User: The target is a HicA family toxin from a type II toxin-antitoxin system: MTPLPVVSARRLVEALEKIGYVVDRQRGSHLILRNQNPPHRRLTVPDHKEIAKGTLRAILRQAGLTVEEFQSLL

The starting nanobody is: EVKLVESGGGLVQPGGSLRLSCAASGFSFSDSIMGWYRQTPGKQRDLVADIWDDGSTFYGDSVKGRFTISRDNTKNTVYLQMNSLKPEDTAVYYCAALLLDIPGAEYWGQGTQVTVSS

This is the structural model for those sequences.
Amino acid sequence: MTPLPVVSARRLVEALEKIGYVVDRQRGSHLILRNQNPPHRRLTVPDHKEIAKGTLRAILRQAGLTVEEFQSLL
Amino acid sequence: EVKLVESGGGLVQPGGSLRLSCAASGFSFSDSIMGWYRQTPGKQRDLVADIWDDGSTFYGDSVKGRFTISRDNTKNTVYLQMNSLKPEDTAVYYCAALLLDIPGAEYWGQGTQVTVSS
Repeated sequence: MTPLPVVSARRLVEALEKIGYVVDRQRGSHLILRNQNPPHRRLTVPDHKEIAKGTLRAILRQAGLTVEEFQSLL
Repeated sequence: EVKLVESGGGLVQPGGSLRLSCAASGFSFSDSIMGWYRQTPGKQRDLVADIWDDGSTFYGDSVKGRFTISRDNTKNTVYLQMNSLKPEDTAVYYCAALLLDIPGAEYWGQGTQVTVSS
């Protein structure tokens, strides 16, 4: 069982970019991403220096990533 | 409680038209990206079109020029006008909401069947 890492929005976005996400635009304090690969899912990432653990879990679930897979992208 | 309720699906001949509607409640509709996805059996849901809070749109390549997404923020409703329908458009169409201000907040409707067959 791999503990959930502490990451910034920058680190999270960099990891997500490796699996096809791009930042589409920013709305206030949130970055809106879109995957360039089908099914072209969107994600909202808060532009924070430290992303709350619950928020990160929700984003990873939405992206279909396990914690181990996410760590391999950092 | 978030609710997304699709309607307007049905059986139509190739070349025909349908208009889908999705009535939304339980969230700030004007602060969301609303979208339509479709799914055939055994495949992932695929993006058909979405529309931003400011009205800007994105369309999947297979539907550009034939489908038009629109929204009415006063009725909390998003629409998909589907013209020049083809058999490959046959799918269950799902309404989806992505909240711009709540990360990870994504909601789905129950789906409405669209069948294009001669």

Where does it sit?

Advisor: It covers target strands carrying Arg25, Arg27, Ile32 and Arg42, a loop around His40, and a helical patch at Thr55 and Ile59. Numbering is sequential along each chain, without an antibody scheme. All structures and outcomes here come from computational prediction, and none from measurement.

User: The first candidate is Asp50Glu in the binder's CDR2, where the aspartate forms a salt bridge with target Arg42. How does it fare?

Advisor: It scores below the starting design, and the binder cannot be placed reliably. The charge is unchanged, so the extra length may be the problem.

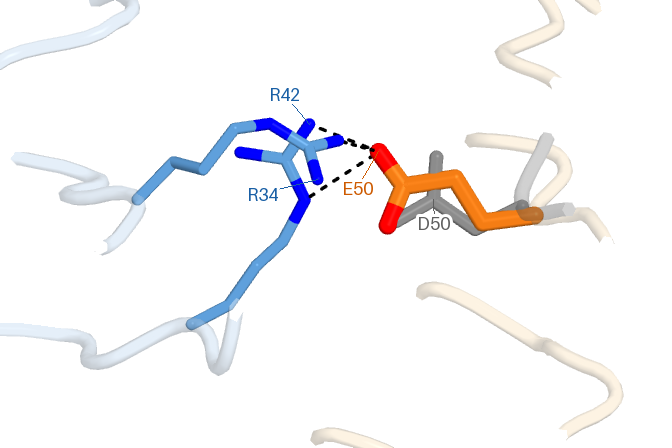
Asp50Glu, with the old side chain gray, the new one orange, and target Arg34 and Arg42 blue. The close-ups each come from a single predicted structure, whose polar contacts are dashed; the text follows the consensus of the predictions, so the two can differ.

User: Leu98, in CDR3, rests against target Arg42. What about Leu98Asp?

Advisor: The mutation is predicted to be harmful, and no dependable arrangement emerges. Aspartate could in principle pair with arginine, but leucine's nonpolar contact may matter more.

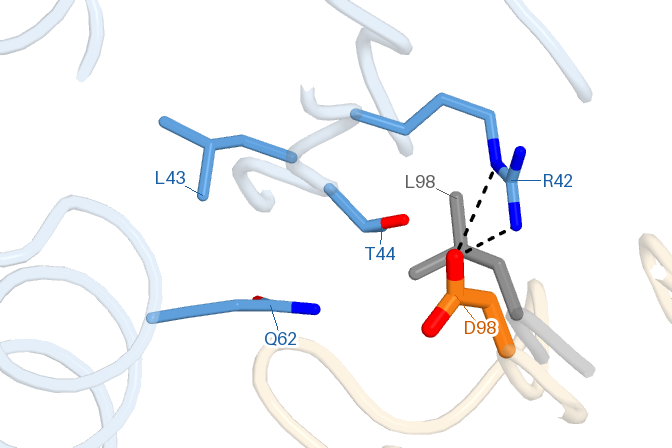
Leu98Asp with target Arg42, Leu43, Thr44 and Gln62.

User: Asp101 in CDR3 only grazes target His30. And Asp101Leu?

Advisor: It scores level with the start and is not kept. Leu101 hydrogen-bonds to target His30 through its backbone, which needs no particular side chain.

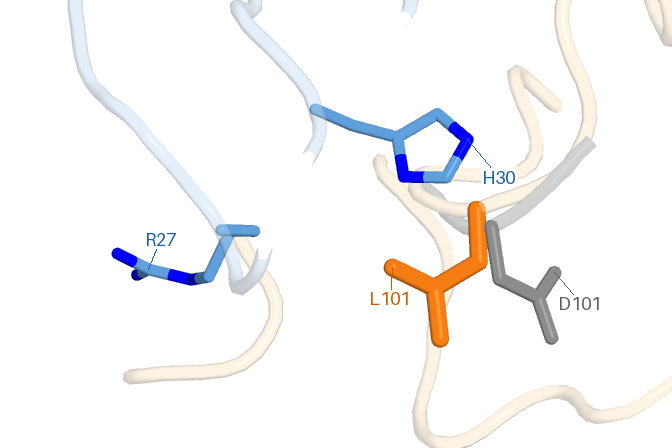
Asp101Leu with target Arg27 and His30.

User: Asp53Tyr replaces a CDR2 residue that makes a salt bridge with target Arg27. What happens?

Advisor: The modelled interface deteriorates, leaving the binder's position uncertain. Losing the charge pair is a plausible cause.

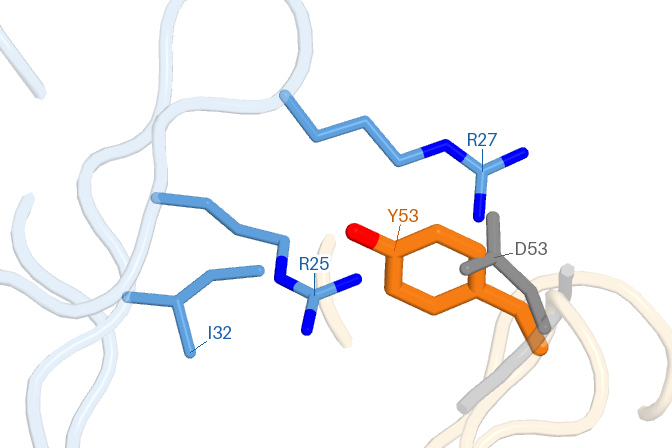
Asp53Tyr with target Arg25, Arg27 and Ile32.

User: What does Asp50Tyr do at the salt bridge with target Arg42?

Advisor: It is predicted to destabilize the complex, with no trustworthy placement. Together with the glutamate result, this suggests that the position needs both negative charge and a short side chain.

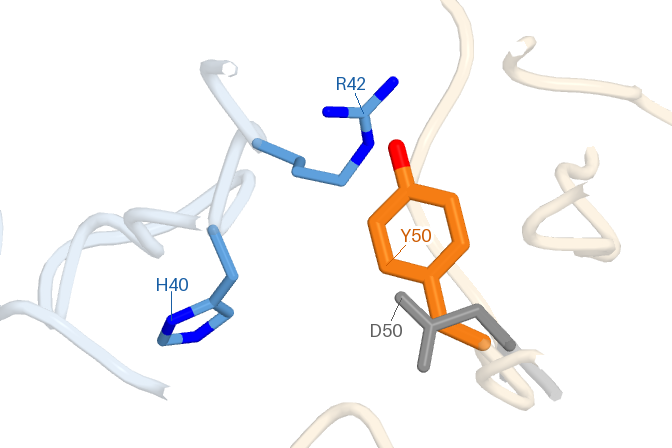
Asp50Tyr with target His40 and Arg42.

User: Pro103 in CDR3 nestles among target His30, Thr44, Pro46, Thr55 and Ile59. How does Pro103Tyr compare?

Advisor: It scores below the start, and the binding geometry is unresolved. Tyrosine may be too large for that hollow, or the loop may need proline's rigidity.

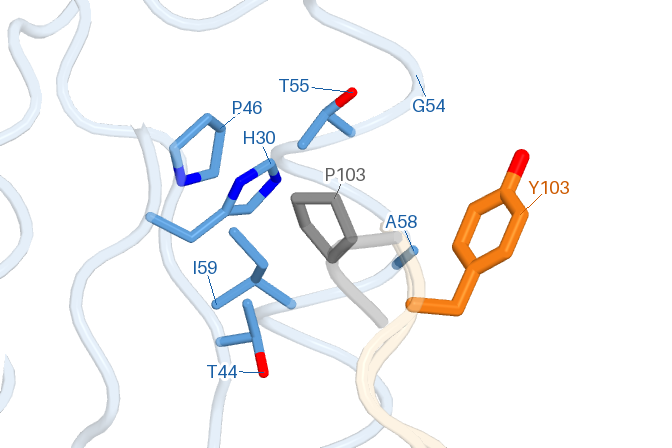
Pro103Tyr with target residues including His30, Thr44, Pro46, Thr55 and Ile59.

User: And Asp53Gln, at the salt bridge with target Arg27?

Advisor: This candidate is predicted to bind more weakly, with no clear docking arrangement. Glutamine and tyrosine can both hydrogen-bond but are neutral, which points to the missing charge.

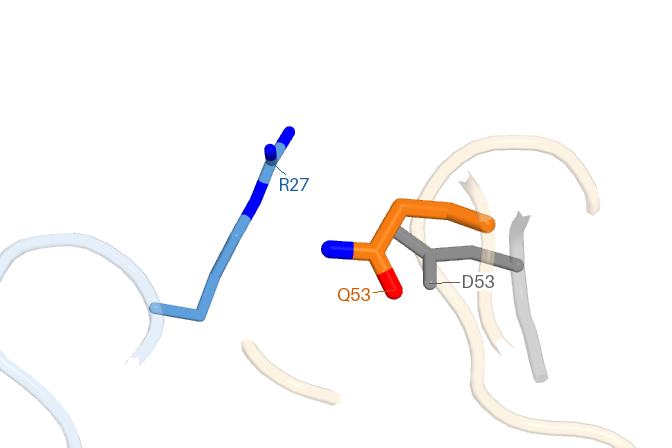
Asp53Gln with target Arg27.

User: Trp52 in CDR2 lies across target Asp24, Arg25, Arg27, Ile32 and Arg42. What comes of Trp52Tyr?

Advisor: The modelled interface improves, making this the best design so far. Tyr52 hydrogen-bonds to target Asp24 and Arg34 and touches Asp24 and Arg25. A smaller ring with a hydroxyl probably suits these polar neighbours.

Elsewhere, binder Asp50 gains a salt bridge with target Arg34, binder Tyr37 meets target Arg42, and binder Ile33 shifts from that arginine to target Ile32. Binder Glu106 loses contact with target Gln62.

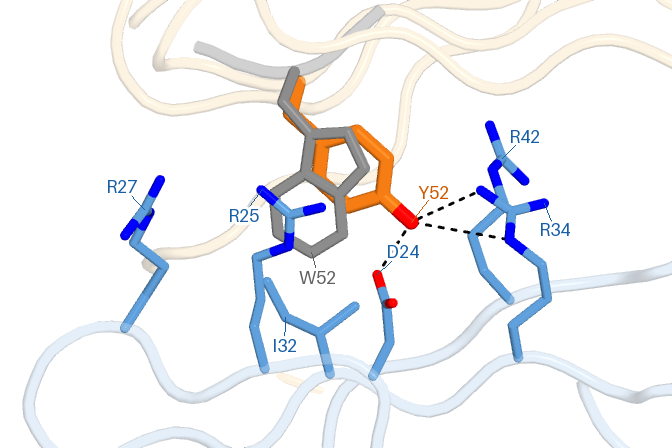
Trp52Tyr with target Asp24, Arg25, Arg27, Ile32, Arg34 and Arg42.

User: With Tyr52 carried forward, what about Ile33Leu, at the CDR1 residue now touching target Ile32?

Advisor: It scores far above the best design so far and takes its place. Leu33 lies against target Arg42, and the binder's framework Tyr37 gains hydrogen bonds to that arginine and to the backbone of target His40. Target Arg27 gains a salt bridge with binder Asp31 and loses one with binder Asp54. Leucine branches farther from the backbone than isoleucine, which may let the residues around target Arg42 fit together better.

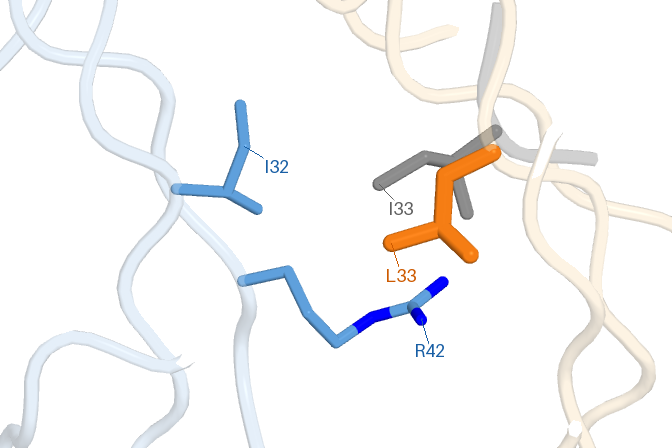
Ile33Leu with target Ile32 and Arg42.

User: In this double mutant, binder Tyr52 hydrogen-bonds to target Asp24 and also contacts Arg25 and Ile32. How does Tyr52Asp do?

Advisor: It is predicted to bind much more weakly. Asp52 forms a salt bridge with target Arg25 but sits close to the negative Asp24. Binder Tyr37 loses its hold on target His40 and Arg42, though binder Leu98 reaches target Thr44. Repulsion and the missing ring probably outweigh the new charge pair.

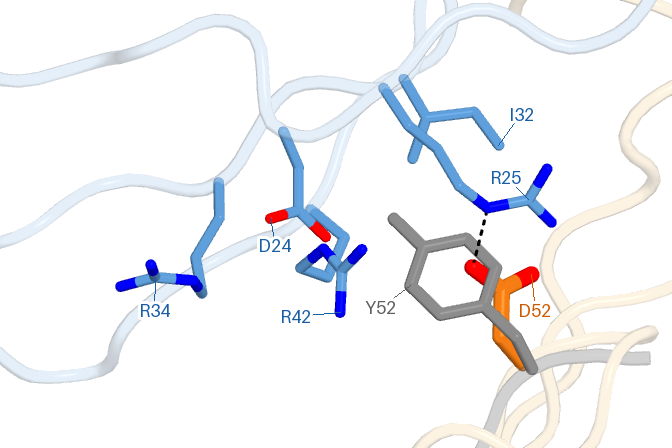
Tyr52Asp with target Asp24, Arg25, Ile32, Arg34 and Arg42.

User: What about Leu33Tyr, where the leucine leans on target Arg42?

Advisor: The modelled interface deteriorates sharply, and no reliable placement remains. Given the difference between isoleucine and leucine, this spot seems sensitive to shape, and an aromatic ring may overfill it.

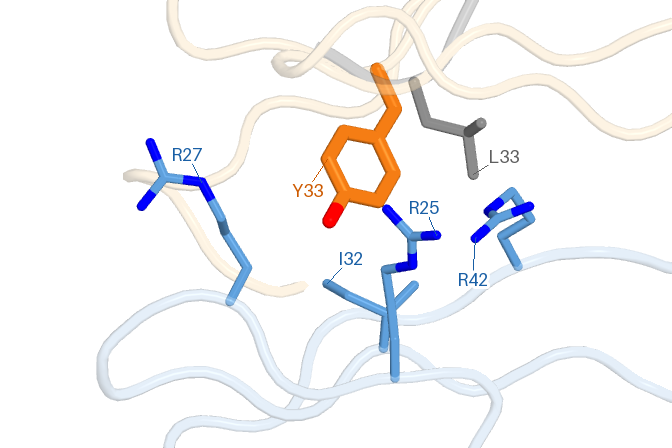
Leu33Tyr with target Arg25, Arg27, Ile32 and Arg42.

User: Binder Asp101 now has a backbone hydrogen bond to target His30. What does Asp101Asn change?

Advisor: It is predicted to be harmless, but is not carried forward. The backbone bond persists, while binder Asp53 loses some packing against target Arg27. As with leucine here, the side chain appears to matter little.

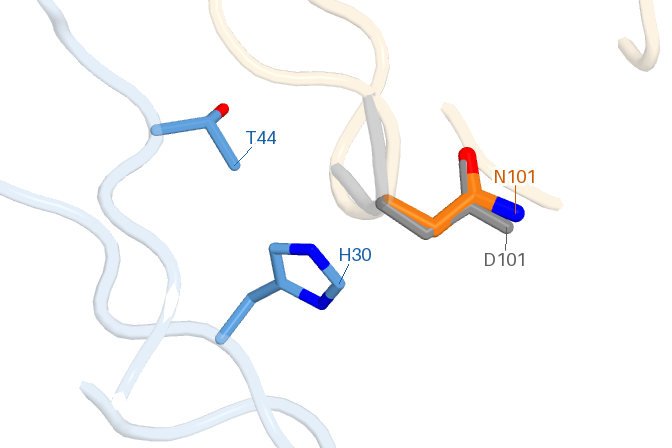
Asp101Asn with target His30 and Thr44.

User: Ser56 in CDR2 hydrogen-bonds to target Arg25. And Ser56Phe?

Advisor: It is predicted to destabilize the complex greatly. The ring touches target Arg25 but cannot replace the hydrogen bond. Binder Asp50 loses its salt bridge with target Arg34, and binder Leu98 leaves target Leu43, although binder Leu47 gains a backbone bond with target Pro39. The lost polar contacts likely dominate.

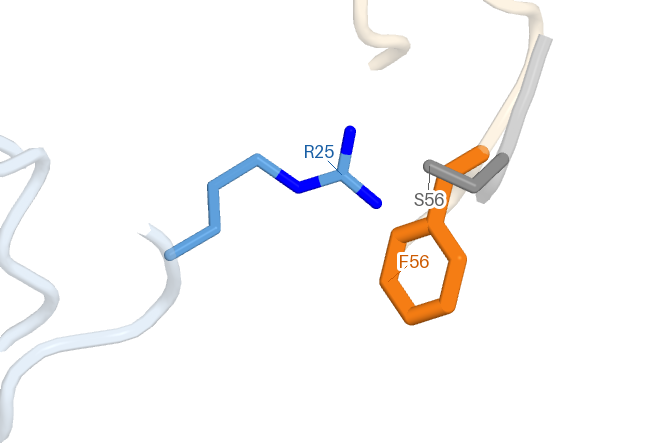
Ser56Phe with target Arg25.

User: Leu100 in CDR3 sits against target Arg27 and Ile32. How does Leu100Phe fare?

Advisor: It scores below the best design so far. Phe100 keeps both partners, and binder Phe58 reaches target His40. However, target Arg27 loses its salt bridge with binder Asp31 and its packing with binder Asp53, and binder Asp46 loses a hydrogen bond to target His40. The larger ring may unsettle its surroundings.

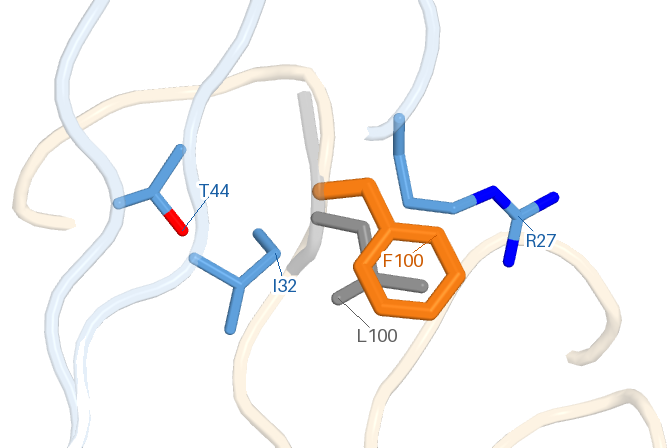
Leu100Phe with target Arg27, Ile32 and Thr44.

User: What about Pro103His, in the hollow lined by target His30, Thr44, Pro46, Thr55 and Ile59?

Advisor: The mutation is predicted to be very harmful. Histidine merely brushes target Thr55. Binder Asp31 and Asp46 lose their bonds to target Arg27 and His40, respectively, amid other gains and losses. As with tyrosine, a larger ring seems unable to reproduce proline's compact fit.

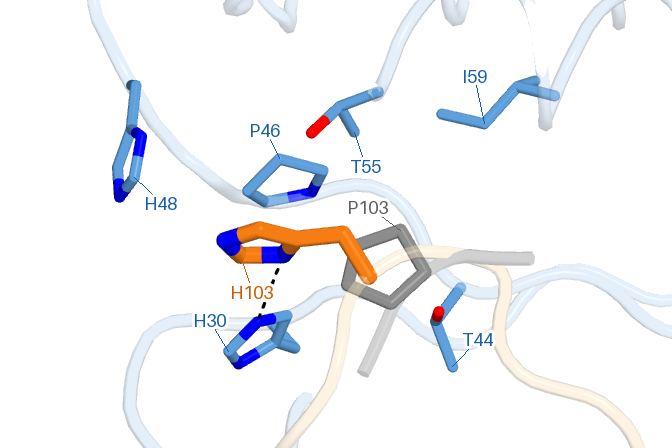
Pro103His with target His30, Thr44, Pro46, His48, Thr55 and Ile59.

User: Phe58 in CDR2 contacts target Arg34. What happens with Phe58Trp?

Advisor: It scores about the same as the best design so far, which stays. Trp58 touches target Arg34 and His40, and binder Asp46 and Leu47 gain contacts around target Pro39, while binder Asp53 loses packing with target Arg27. The contacts do not explain why the additions bring no benefit.

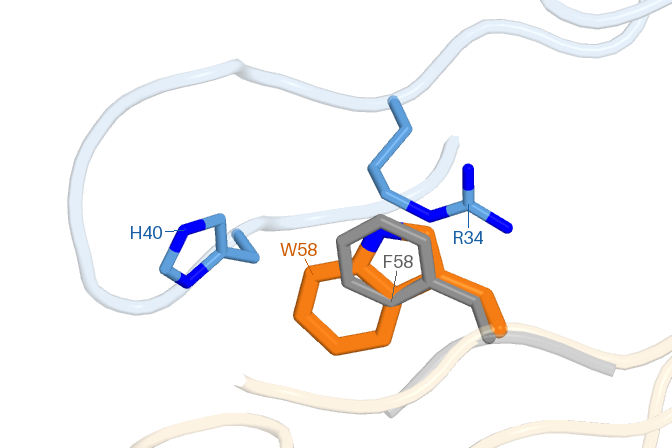
Phe58Trp with target Arg34 and His40.

User: Ile102 in CDR3 hardly reaches target Thr44. And Ile102Gln?

Advisor: It is predicted to be neutral and is not kept. Glutamine is just as peripheral, though binder Asp46 gains contact with target Pro38. This side chain probably contributes little to the interface.

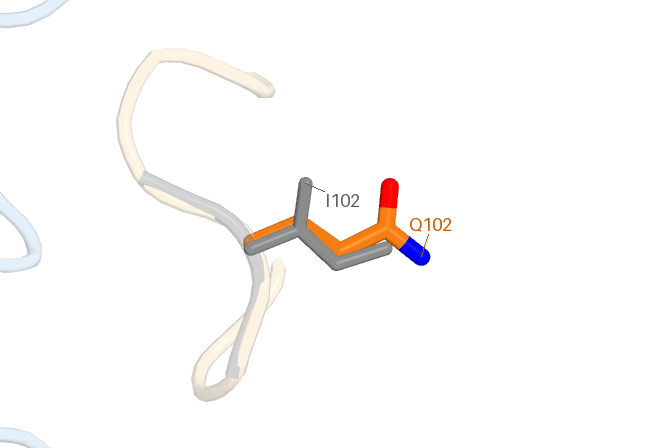
Ile102Gln, with no target residue close enough to be drawn.

User: Which design is best overall?

Advisor: The one carrying Trp52Tyr and Ile33Leu, which scores far above the start and has a confidently predicted interface: EVKLVESGGGLVQPGGSLRLSCAASGFSFSDSLMGWYRQTPGKQRDLVADIYDDGSTFYGDSVKGRFTISRDNTKNTVYLQMNSLKPEDTAVYYCAALLLDIPGAEYWGQGTQVTVSS

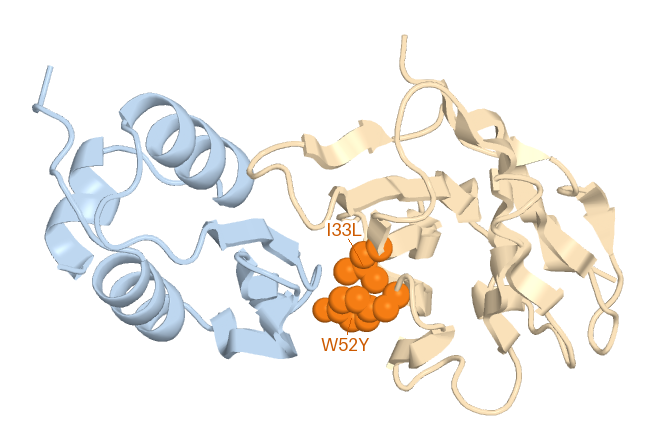
The final complex, with the target pale blue, the binder pale orange, and its changed side chains, Leu33 and Tyr52, as orange spheres.

User: What does this target want from a binder?

Advisor: The predictions favor short acidic side chains facing its arginines: binder Asp50 at target Arg34 and Arg42, and binder Asp53 at target Arg27. Binder Asp31 and Asp54 add salt bridges, and Tyr37 adds hydrogen bonds, though no candidate tests them. Hydroxyls suit binder positions 52 and 56, with tyrosine bonding to target Asp24 and serine to target Arg25.

They also favor closely fitted nonpolar residues: binder Leu33 and Leu98 against target Arg42, binder Leu100 against target Arg27 and Ile32, and binder Pro103 between the strands and the helix. Binder positions 58, 101 and 102 tolerate the mutations tried.

On the binder, the predictions argue against aromatic rings at 33, 50, 56, 100 and 103, lengthening Asp50, and neutralizing Asp53. Even on this arginine-rich surface, negative charge needs the right location, and aspartate is disfavored at binder positions 52 and 98.